Changing a minibinder against a streptococcal acetyltransferase

The target is a GNAT family acetyltransferase from Streptococcus.

Target sequence: MIETTFGAKAHAFTRYATKKNTVFDRGKLASHVTALPEEYEFHLIDETFYHKCLSKTWSQDLVGNFDDFQHFQDIGLGVVVTKEKQVLAGASSYSAYQGGIEIEIDTHPDFRRQGLAKAVAAKLILECLNRNLYPSWDAHTKASLALAQQLGYELSHEYIAYEIDW

Starting binder sequence: RRIIVYNSPEVVEPIKELIEAFESADGRDIDDLEKLRKILRPLQEKLEELIEKYPHSDYTFAIRAALKVVEKLKREVMEKIRKKKQ

This is the structural model for those sequences.
């Protein structure tokens, strides 16, 4: 269906859906946040960080599905982790809806594998719980799924999705 | 532009129509903008219906992702129409 309809515009990929009923361990999440050294700081995404994220290819998806900062401020939610005022990673709403968000997590390419993604994701999850929002995690890689599992999510199923470029 | 879809006739056909209309549209032509609006409104309603009827479906992320794109495109088109009618 999709391949015959869209031809070369369509690119199939596997996604890993997690269960939508996770009960999180707040203490464990908090421990992931505090595991980073003190020079790392967490910030809710405000107007300054919104534009910083949007200005870079590696981080633009943290905020890029919103029309402008006002739209993000009204319905979005995101956290960045910084060192010496440089944004190194973020976890944010890819999309927001009544009762929840779909999580986006991105890490600066030079700072991967340092626990930043886990810590900033844990911080965002805690912020969601404080606001009675469900932090939905739909992973696009096995590495993302593994990270979700460390934070308490469980795999529900795999499915094929299509990205249409036009 | 980019949109994520799952393989369902209910979603695939109107998205095909939307893409074809956007690729042929002159964004300064009010008739082209109204054509886009007439495609976007029912597509948005269909995606909202699927989310409401199946809030925990296998494809919930893909449906929500598509809806986000459609909402953004609809707002862009409506703003251009509003400016043309000033």
């Amino acid at each position: 269906m999709i391949e015959t309809t869209f031809g070369a515009k369509a690119h199939a990929f596997t996604r890993y859906a997690t269960k939508k009923n996770t009960v999180f361990d707040r203490g464990k999440l908090a421990s992931h946040v505090t595991a980073l050294p003190e020079e790392y700081e967490f910030h809710l995404i405000d107007e300054t960080f919104y534009h910083k994220c949007l200005s870079k290819t590696w981080s633009q998806d943290l905020v890029g599905n919103f029309d402008d900062f006002q739209h993000f401020q009204d319905i979005g939610l995101g956290v960045v982790v910084t060192k010496e005022k440089q944004v190194l990673a973020g976890a944010s709403s890819y999309s927001a809806y009544q009762g929840g968000i779909e999580i986006e997590i991105d890490t600066h390419p030079d700072f991967r594998r340092q626990g930043l993604a886990k810590a900033v994701a844990a911080k965002l999850i805690l912020e969601c719980l404080n606001r009675n929002l469900y932090p939905s995690w739909d992973a696009h890689t096995k590495a993302s799924l593994a990270l979700a599992q460390q934070l308490g999510y469980e795999l529900s199923h795999e499915y094929i999705a299509y990205e249409i470029d036009w | 532009r980019r949109i994520i879809v799952y393989n369902s006739p209910e979603v695939v056909e109107p998205i095909k129509e939307l893409i074809e209309a956007f690729e042929s549209a002159d964004g300064r032509d009010i008739d082209d903008l109204e054509k886009l609006r007439k495609i976007l409104r029912p597509l948005q309603e269909k995606l909202e219906e699927l989310i409401e009827k199946y809030p925990h479906s296998d494809y919930t992320f893909a449906i929500r992702a598509a809806l986000k794109v459609v909402e953004k495109l609809k707002r862009e088109v409506m703003e251009k129409i509003r400016k043309k009618k000033q």

Every structure and every effect on binding described here comes from computation, not from experiment.

Round 1. Would you expect p.Ile4Tyr, in the binder's first strand, to loosen its hold on the target?

Result: Yes, the predicted hold loosens. Ile4 rests against the target's Phe13. Tyrosine keeps that contact and reaches Glu163 too, but elsewhere the binder loses touches on Ile2 and Ser95 and a backbone hydrogen bond to His157. Perhaps the larger ring unsettles the fit. We keep the parent sequence, meaning the best design so far.

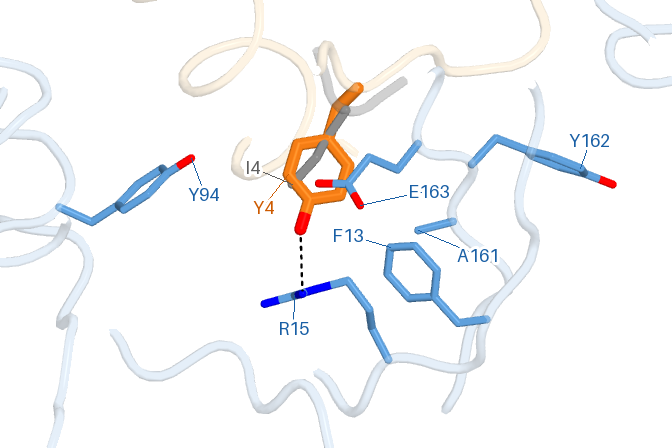
The change p.Ile4Tyr near the target's Phe13 and Glu163, with the old side chain in gray, the new one in orange and target residues in blue. Dashes in these pictures mark polar contacts in a single prediction; the text follows the consensus of the predictions, so the two can differ.

Round 2. Does p.Arg75Lys, in the binder's third helix, reduce its predicted affinity?

Result: No, affinity seems steady. Arg75 lies against the target's Asp67 and forms a salt bridge with it. Lysine gives up the packing but keeps the bridge, suggesting that either positive side chain can serve this acidic partner. With nothing gained, Arg75 stays.

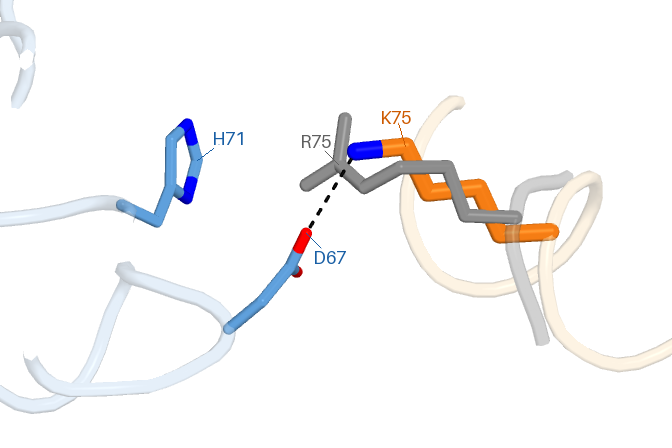
The change p.Arg75Lys beside the target's Asp67 and His71.

Round 3. Describe what happens to predicted affinity with p.Asn7Asp, in the loop after the binder's first strand.

Result: Predicted affinity rises. Asn7 simply leans on the target's Ile2. Aspartate lies against both Met1 and Ile2 and hydrogen bonds to their backbone. The two side chains are nearly the same size, but a carboxylate is a stronger acceptor, well suited to the exposed backbone NH groups at the start of a chain. That probably outweighs the packing that the binder's Ile3 and Ile19 lose on the target's Ile164. Asp7 enters the parent sequence.

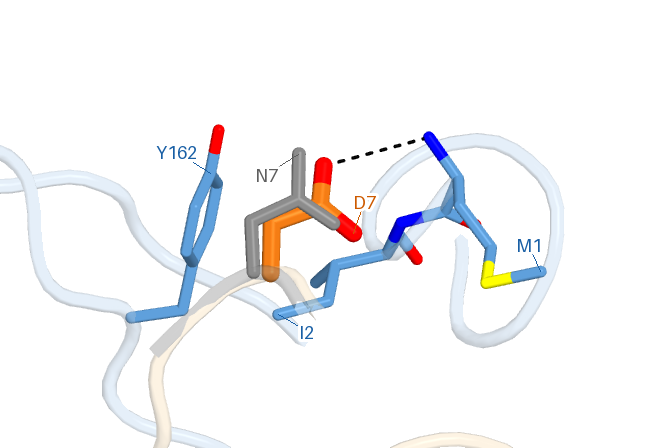
The change p.Asn7Asp beside the target's Met1 and Ile2.

Round 4. Would you expect p.Phe61Arg, in the binder's third helix, to loosen its hold?

Result: Yes, the modelled hold loosens. Phe61 nestles among the target's Arg15, Tyr94, Glu102 and Asp138. Arginine still meets Tyr94 and adds a salt bridge to Glu104 and a hydrogen bond to the backbone of Ile103. However, it loses the other packing and brings its positive charge close to Arg15. Despite its charged surroundings, this site appears to prefer a neutral ring, and we keep Phe61.

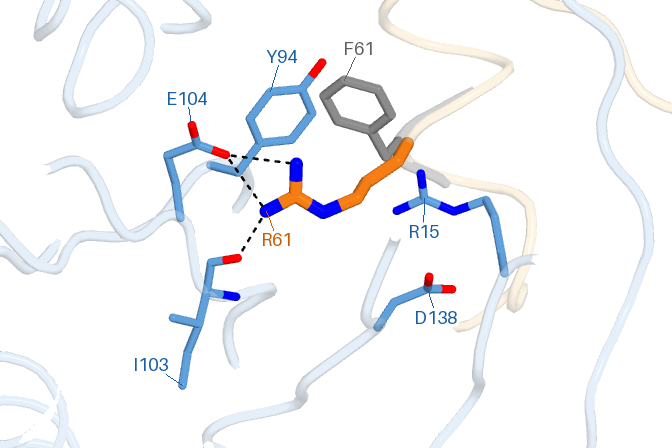
The change p.Phe61Arg near the target's Arg15, Tyr94, Ile103 and Glu104, with the old binder laid onto the new pose.

Round 5. Does p.Arg64Tyr, a turn further along that helix, reduce predicted affinity?

Result: Yes, affinity seems to decrease. Arg64 lies against the target's Tyr97, and tyrosine touches both Tyr97 and Ser95. Yet along the same binder helix, Phe61 loses Glu102 and Arg75 loses its packing on Asp67. A rigid ring may be harder to accommodate here than a flexible arginine, so the added contact need not mean a better fit. Arg64 remains.

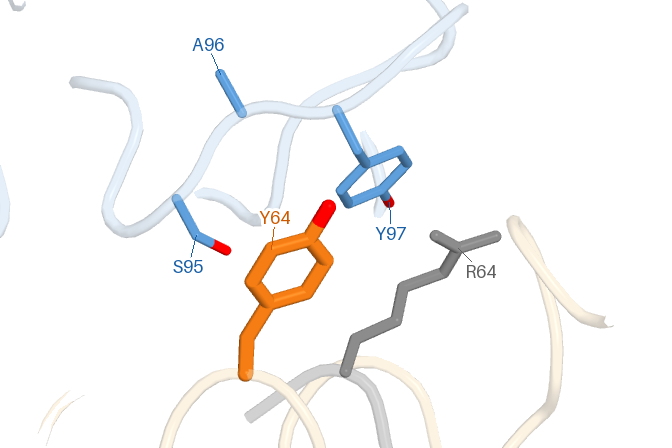
The change p.Arg64Tyr beside the target's Ser95, Ala96 and Tyr97.

Round 6. Describe the effect on predicted affinity of p.Asp58Ser, in the loop before the binder's third helix.

Result: Predicted affinity holds steady. Aspartate and serine both touch the target's His157 and hydrogen bond to it through their own backbone. That bond needs no particular side chain, which may be why the negative charge is dispensable. The parent sequence keeps Asp58.

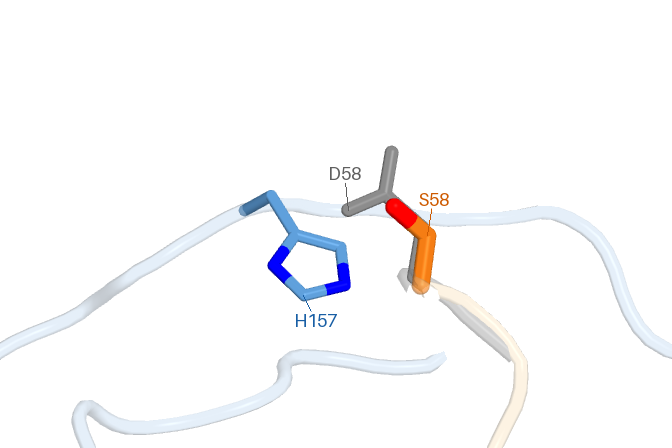
The change p.Asp58Ser beside the target's His157.

Round 7. Would you expect p.Arg1Tyr, at the start of the binder's first strand, to loosen its hold?

Result: No, the predicted hold is about the same. Arg1 pairs backbone to backbone with the target's Trp166 and rests against it. Tyrosine does both as well, so an aromatic neighbour for the tryptophan brings no evident advantage. Arg1 stays.

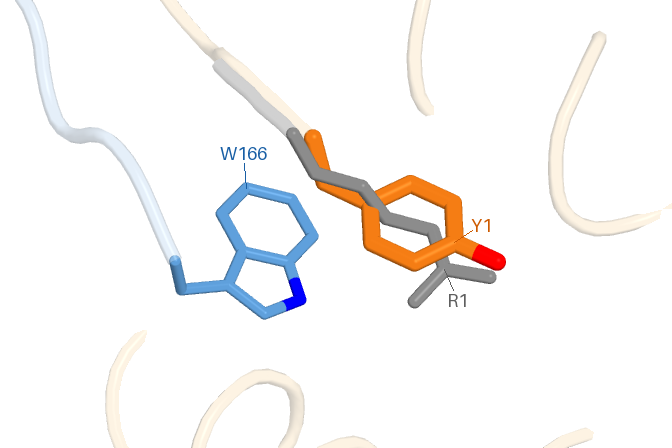
The change p.Arg1Tyr beside the target's Trp166.

Round 8. Does p.Ser8Met, in the loop leading into the binder's first helix, reduce predicted affinity?

Result: Yes, affinity seems to decrease. Neither residue makes a lasting contact with the target, so direct contacts cannot explain this. Elsewhere, the binder's Tyr6 takes over from its Tyr59 against the target's Tyr159. Serine often caps the start of a helix, and losing such a cap could shift the binder, but that is conjecture. We keep Ser8.

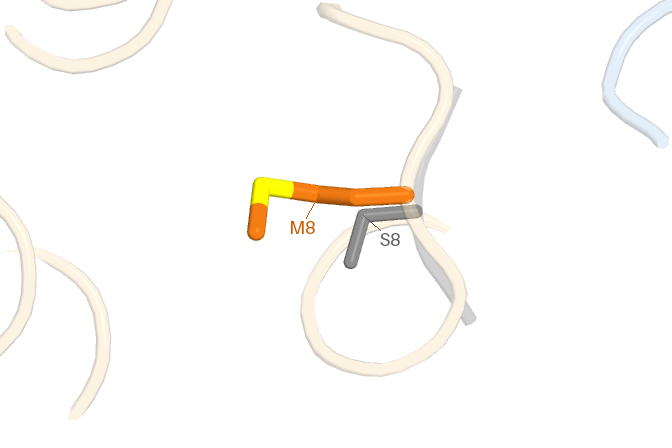
The change p.Ser8Met, with no target residue close enough to be drawn.

Round 9. Describe how predicted affinity responds to p.Arg1Leu, back at the binder's first residue.

Result: Predicted affinity holds steady. Leucine preserves the backbone pairing and the packing with the target's Trp166. As with tyrosine, the binder's Ile19 also comes to touch the target's Lys9, without apparent benefit. The positive charge at position 1 seems unnecessary, but the parent sequence is unchanged.

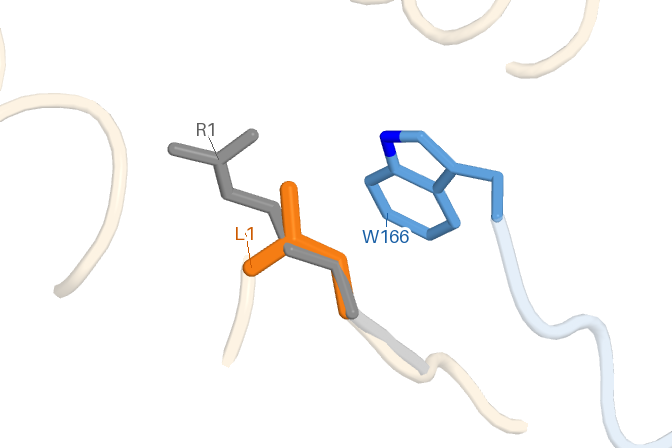
The change p.Arg1Leu beside the target's Trp166.

Round 10. Would you expect p.Ala65Asn, in the binder's third helix, to loosen its hold?

Result: Yes, the computed hold loosens. Alanine only grazes the target's Tyr94, and asparagine does no more. Farther off, the binder's Asp7 loses both its packing and its hydrogen bond with the target's Met1. Asparagine is larger, more polar and less comfortable in a helix, so it may disturb the binder's seating while finding no partner of its own. Ala65 stays.

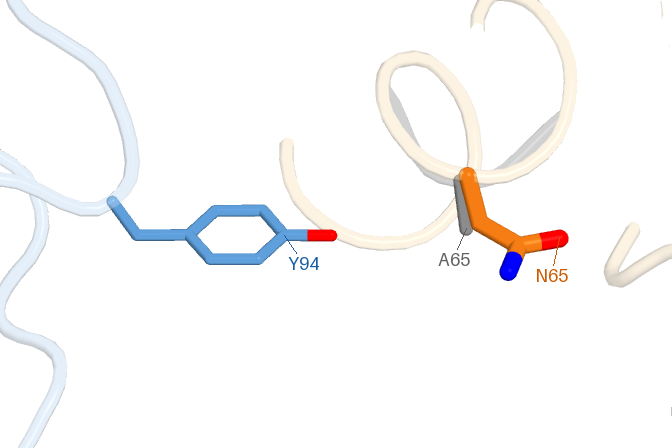
The change p.Ala65Asn near the target's Tyr94, with the old binder laid onto the new pose.

Round 11. Does p.Glu23Gln, in the binder's first helix, reduce predicted affinity?

Result: Yes, affinity seems to decrease. Glu23 forms a salt bridge with the target's Lys9. Glutamine has much the same shape but no charge, and merely brushes Lys9 and Trp166. The binder's Ile15 also slips off the target's Phe6. With size so closely matched, the missing charge is the likely cause, and we retain Glu23.

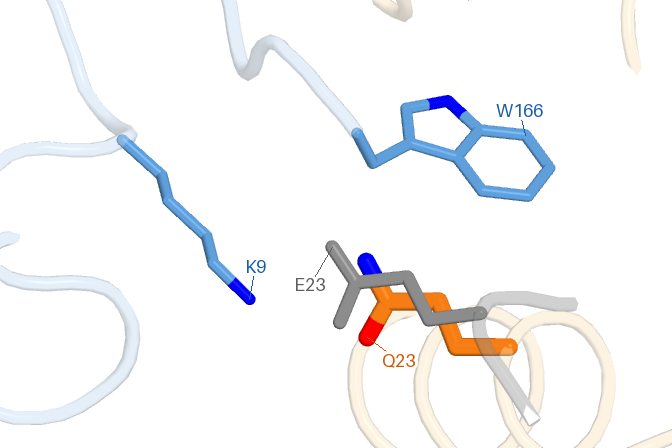
The change p.Glu23Gln near the target's Lys9 and Trp166.

Round 12. Describe the effect on predicted affinity of p.Lys68His, in the binder's third helix.

Result: Predicted affinity holds steady. Lys68 lies against the target's Asn65 and Ser95 and hydrogen bonds to the backbone of Asn65. Histidine keeps all this and adds Phe66, while the binder's Lys72 settles against Asn65. A small polar ring evidently fits, but its extra contact seems to be worth little. Lys68 remains in the parent sequence.

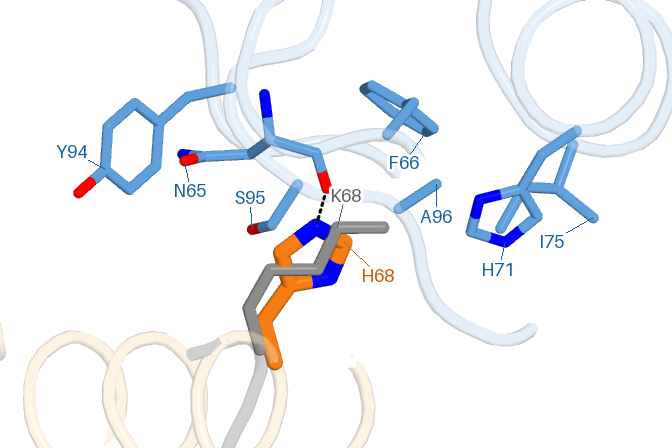
The change p.Lys68His near the target's Asn65, Phe66 and Ser95.

Round 13. Would you expect p.Arg1Met, again at the tip of the binder's first strand, to loosen its hold?

Result: Yes, the predicted hold loosens. Methionine pairs and packs with the target's Trp166 just as arginine, tyrosine and leucine do, so the local contacts offer no explanation. Nor is lost charge a good one, since the other neutral residues were tolerated. Distant packing on the target's Glu102 and Asp67 disappears, though the link to this change is unclear. We keep Arg1.

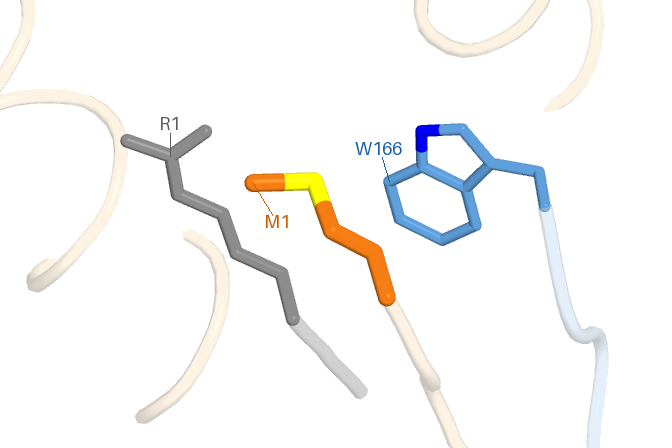
The change p.Arg1Met beside the target's Trp166.

Round 14. Does p.Phe61Leu, in the binder's third helix, reduce predicted affinity?

Result: Yes, affinity seems to decrease. Leucine retains the target's Tyr94, Glu102 and Asp138 but no longer reaches Arg15. Being hydrophobic is apparently not enough. Both leucine and arginine give up the packing on Arg15, which suggests that the site rewards a broad aromatic face, a good partner for a positive guanidinium group. Phe61 stays.

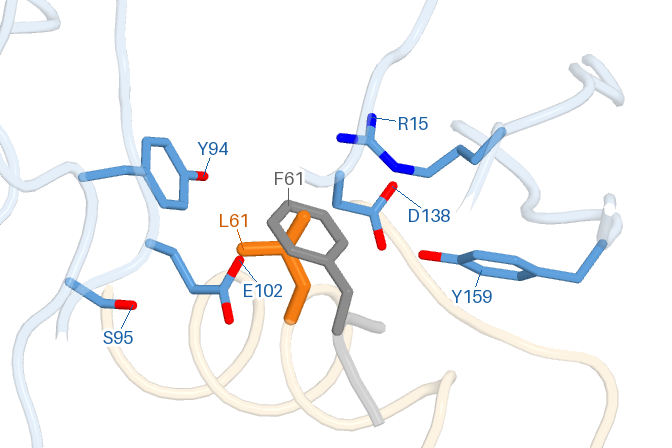
The change p.Phe61Leu among the target's Arg15, Tyr94, Glu102 and Asp138.

Round 15. Describe how predicted affinity responds to p.Lys68Phe, further along the same helix.

Result: Predicted affinity rises. Phenylalanine gives up lysine's hydrogen bond to the target's Asn65, but still lies against Asn65 and Ser95 and extends to Phe66, Ile75 and Ala96. Histidine also reached Phe66, without benefit, so the gain probably comes from a larger, nonpolar ring meeting Ile75 and Ala96 as well. Other new contacts may help: the binder's Arg2 forms a salt bridge with the target's Asp61, and its Ile3 returns to Ile164. Phe68 joins Asp7 in the parent sequence.

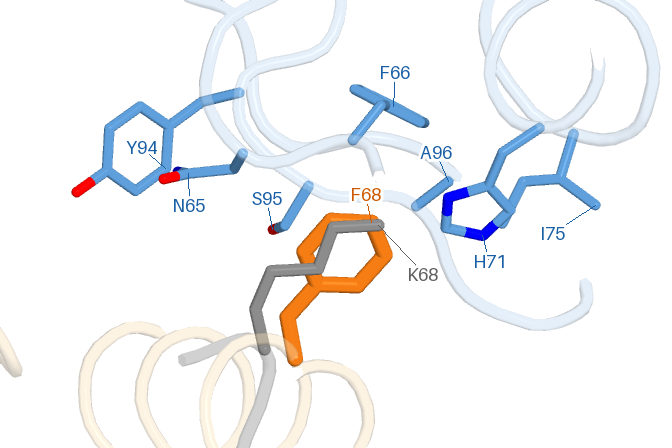
The change p.Lys68Phe among the target's Asn65, Phe66, Ile75, Ser95 and Ala96.

Round 16. Would you expect p.Val5Ile, in the binder's first strand, to loosen its hold?

Result: No, the modelled hold is about the same. Val5 pairs its backbone with the target's Tyr162 and rests on Ile164. Isoleucine does likewise and also touches Ile2 and Phe6. Both are branched residues suited to a strand, and the extra carbon seems to find room without adding much. Val5 stays.

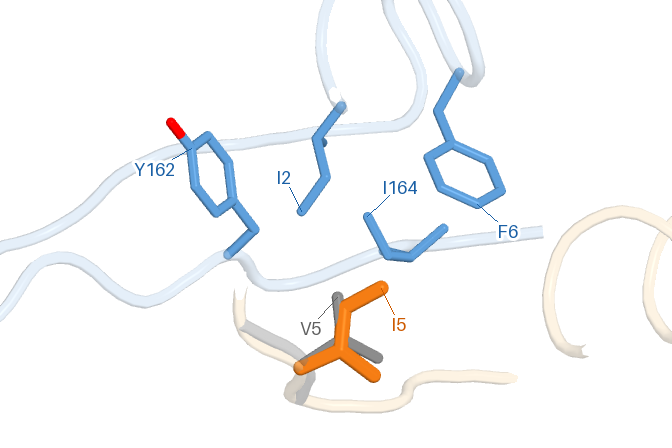
The change p.Val5Ile near the target's Ile2, Phe6, Tyr162 and Ile164.

The best design overall carries p.Asn7Asp and p.Lys68Phe. It is predicted to bind far better than the starting binder, and its interface is modelled with confidence.

Final binder sequence: RRIIVYDSPEVVEPIKELIEAFESADGRDIDDLEKLRKILRPLQEKLEELIEKYPHSDYTFAIRAALFVVEKLKREVMEKIRKKKQ

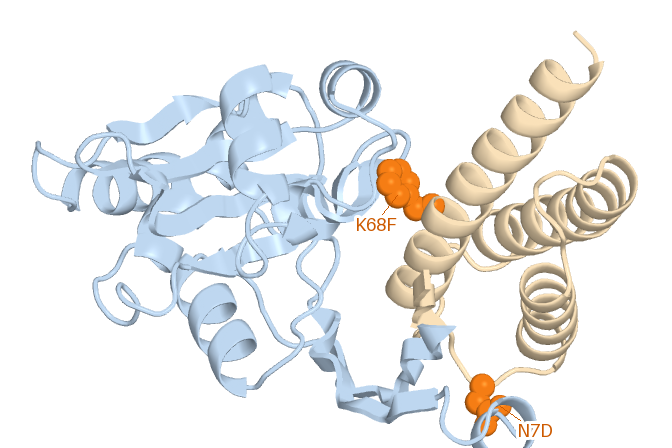
The whole final complex, with the target in pale blue, the binder in pale orange and the side chains that differ from the start as orange spheres.

So what does this target want from a binder? The predictions favor a strand that pairs, through binder positions 1, 3 and 5, with the target's Trp166, Ile164 and Tyr162, with valine or isoleucine at 5. Beside it, the binder's Val12, Ile15 and Ile19 cover the target's Phe6, though these were never varied. On the third helix, the predictions favor phenylalanine at 61, against the target's Arg15 and Tyr94, and at 68, against Phe66, Ile75 and Ala96. They favor aspartate at 7 for the backbone of the target's Met1 and Ile2, and glutamate at 23 for Lys9. Arginine or lysine at 75 serves the target's Asp67 about equally, and position 58 accepts serine as well as aspartate.

The same predictions argue against arginine or leucine at binder position 61, removing the charge at 23, tyrosine at 4 or 64, asparagine at 65 and, for less clear reasons, methionine at 1 or 8. Extra contacts alone often bring no predicted gain. They seem to pay when the side chain suits its partners and leaves the rest of the interface largely in place.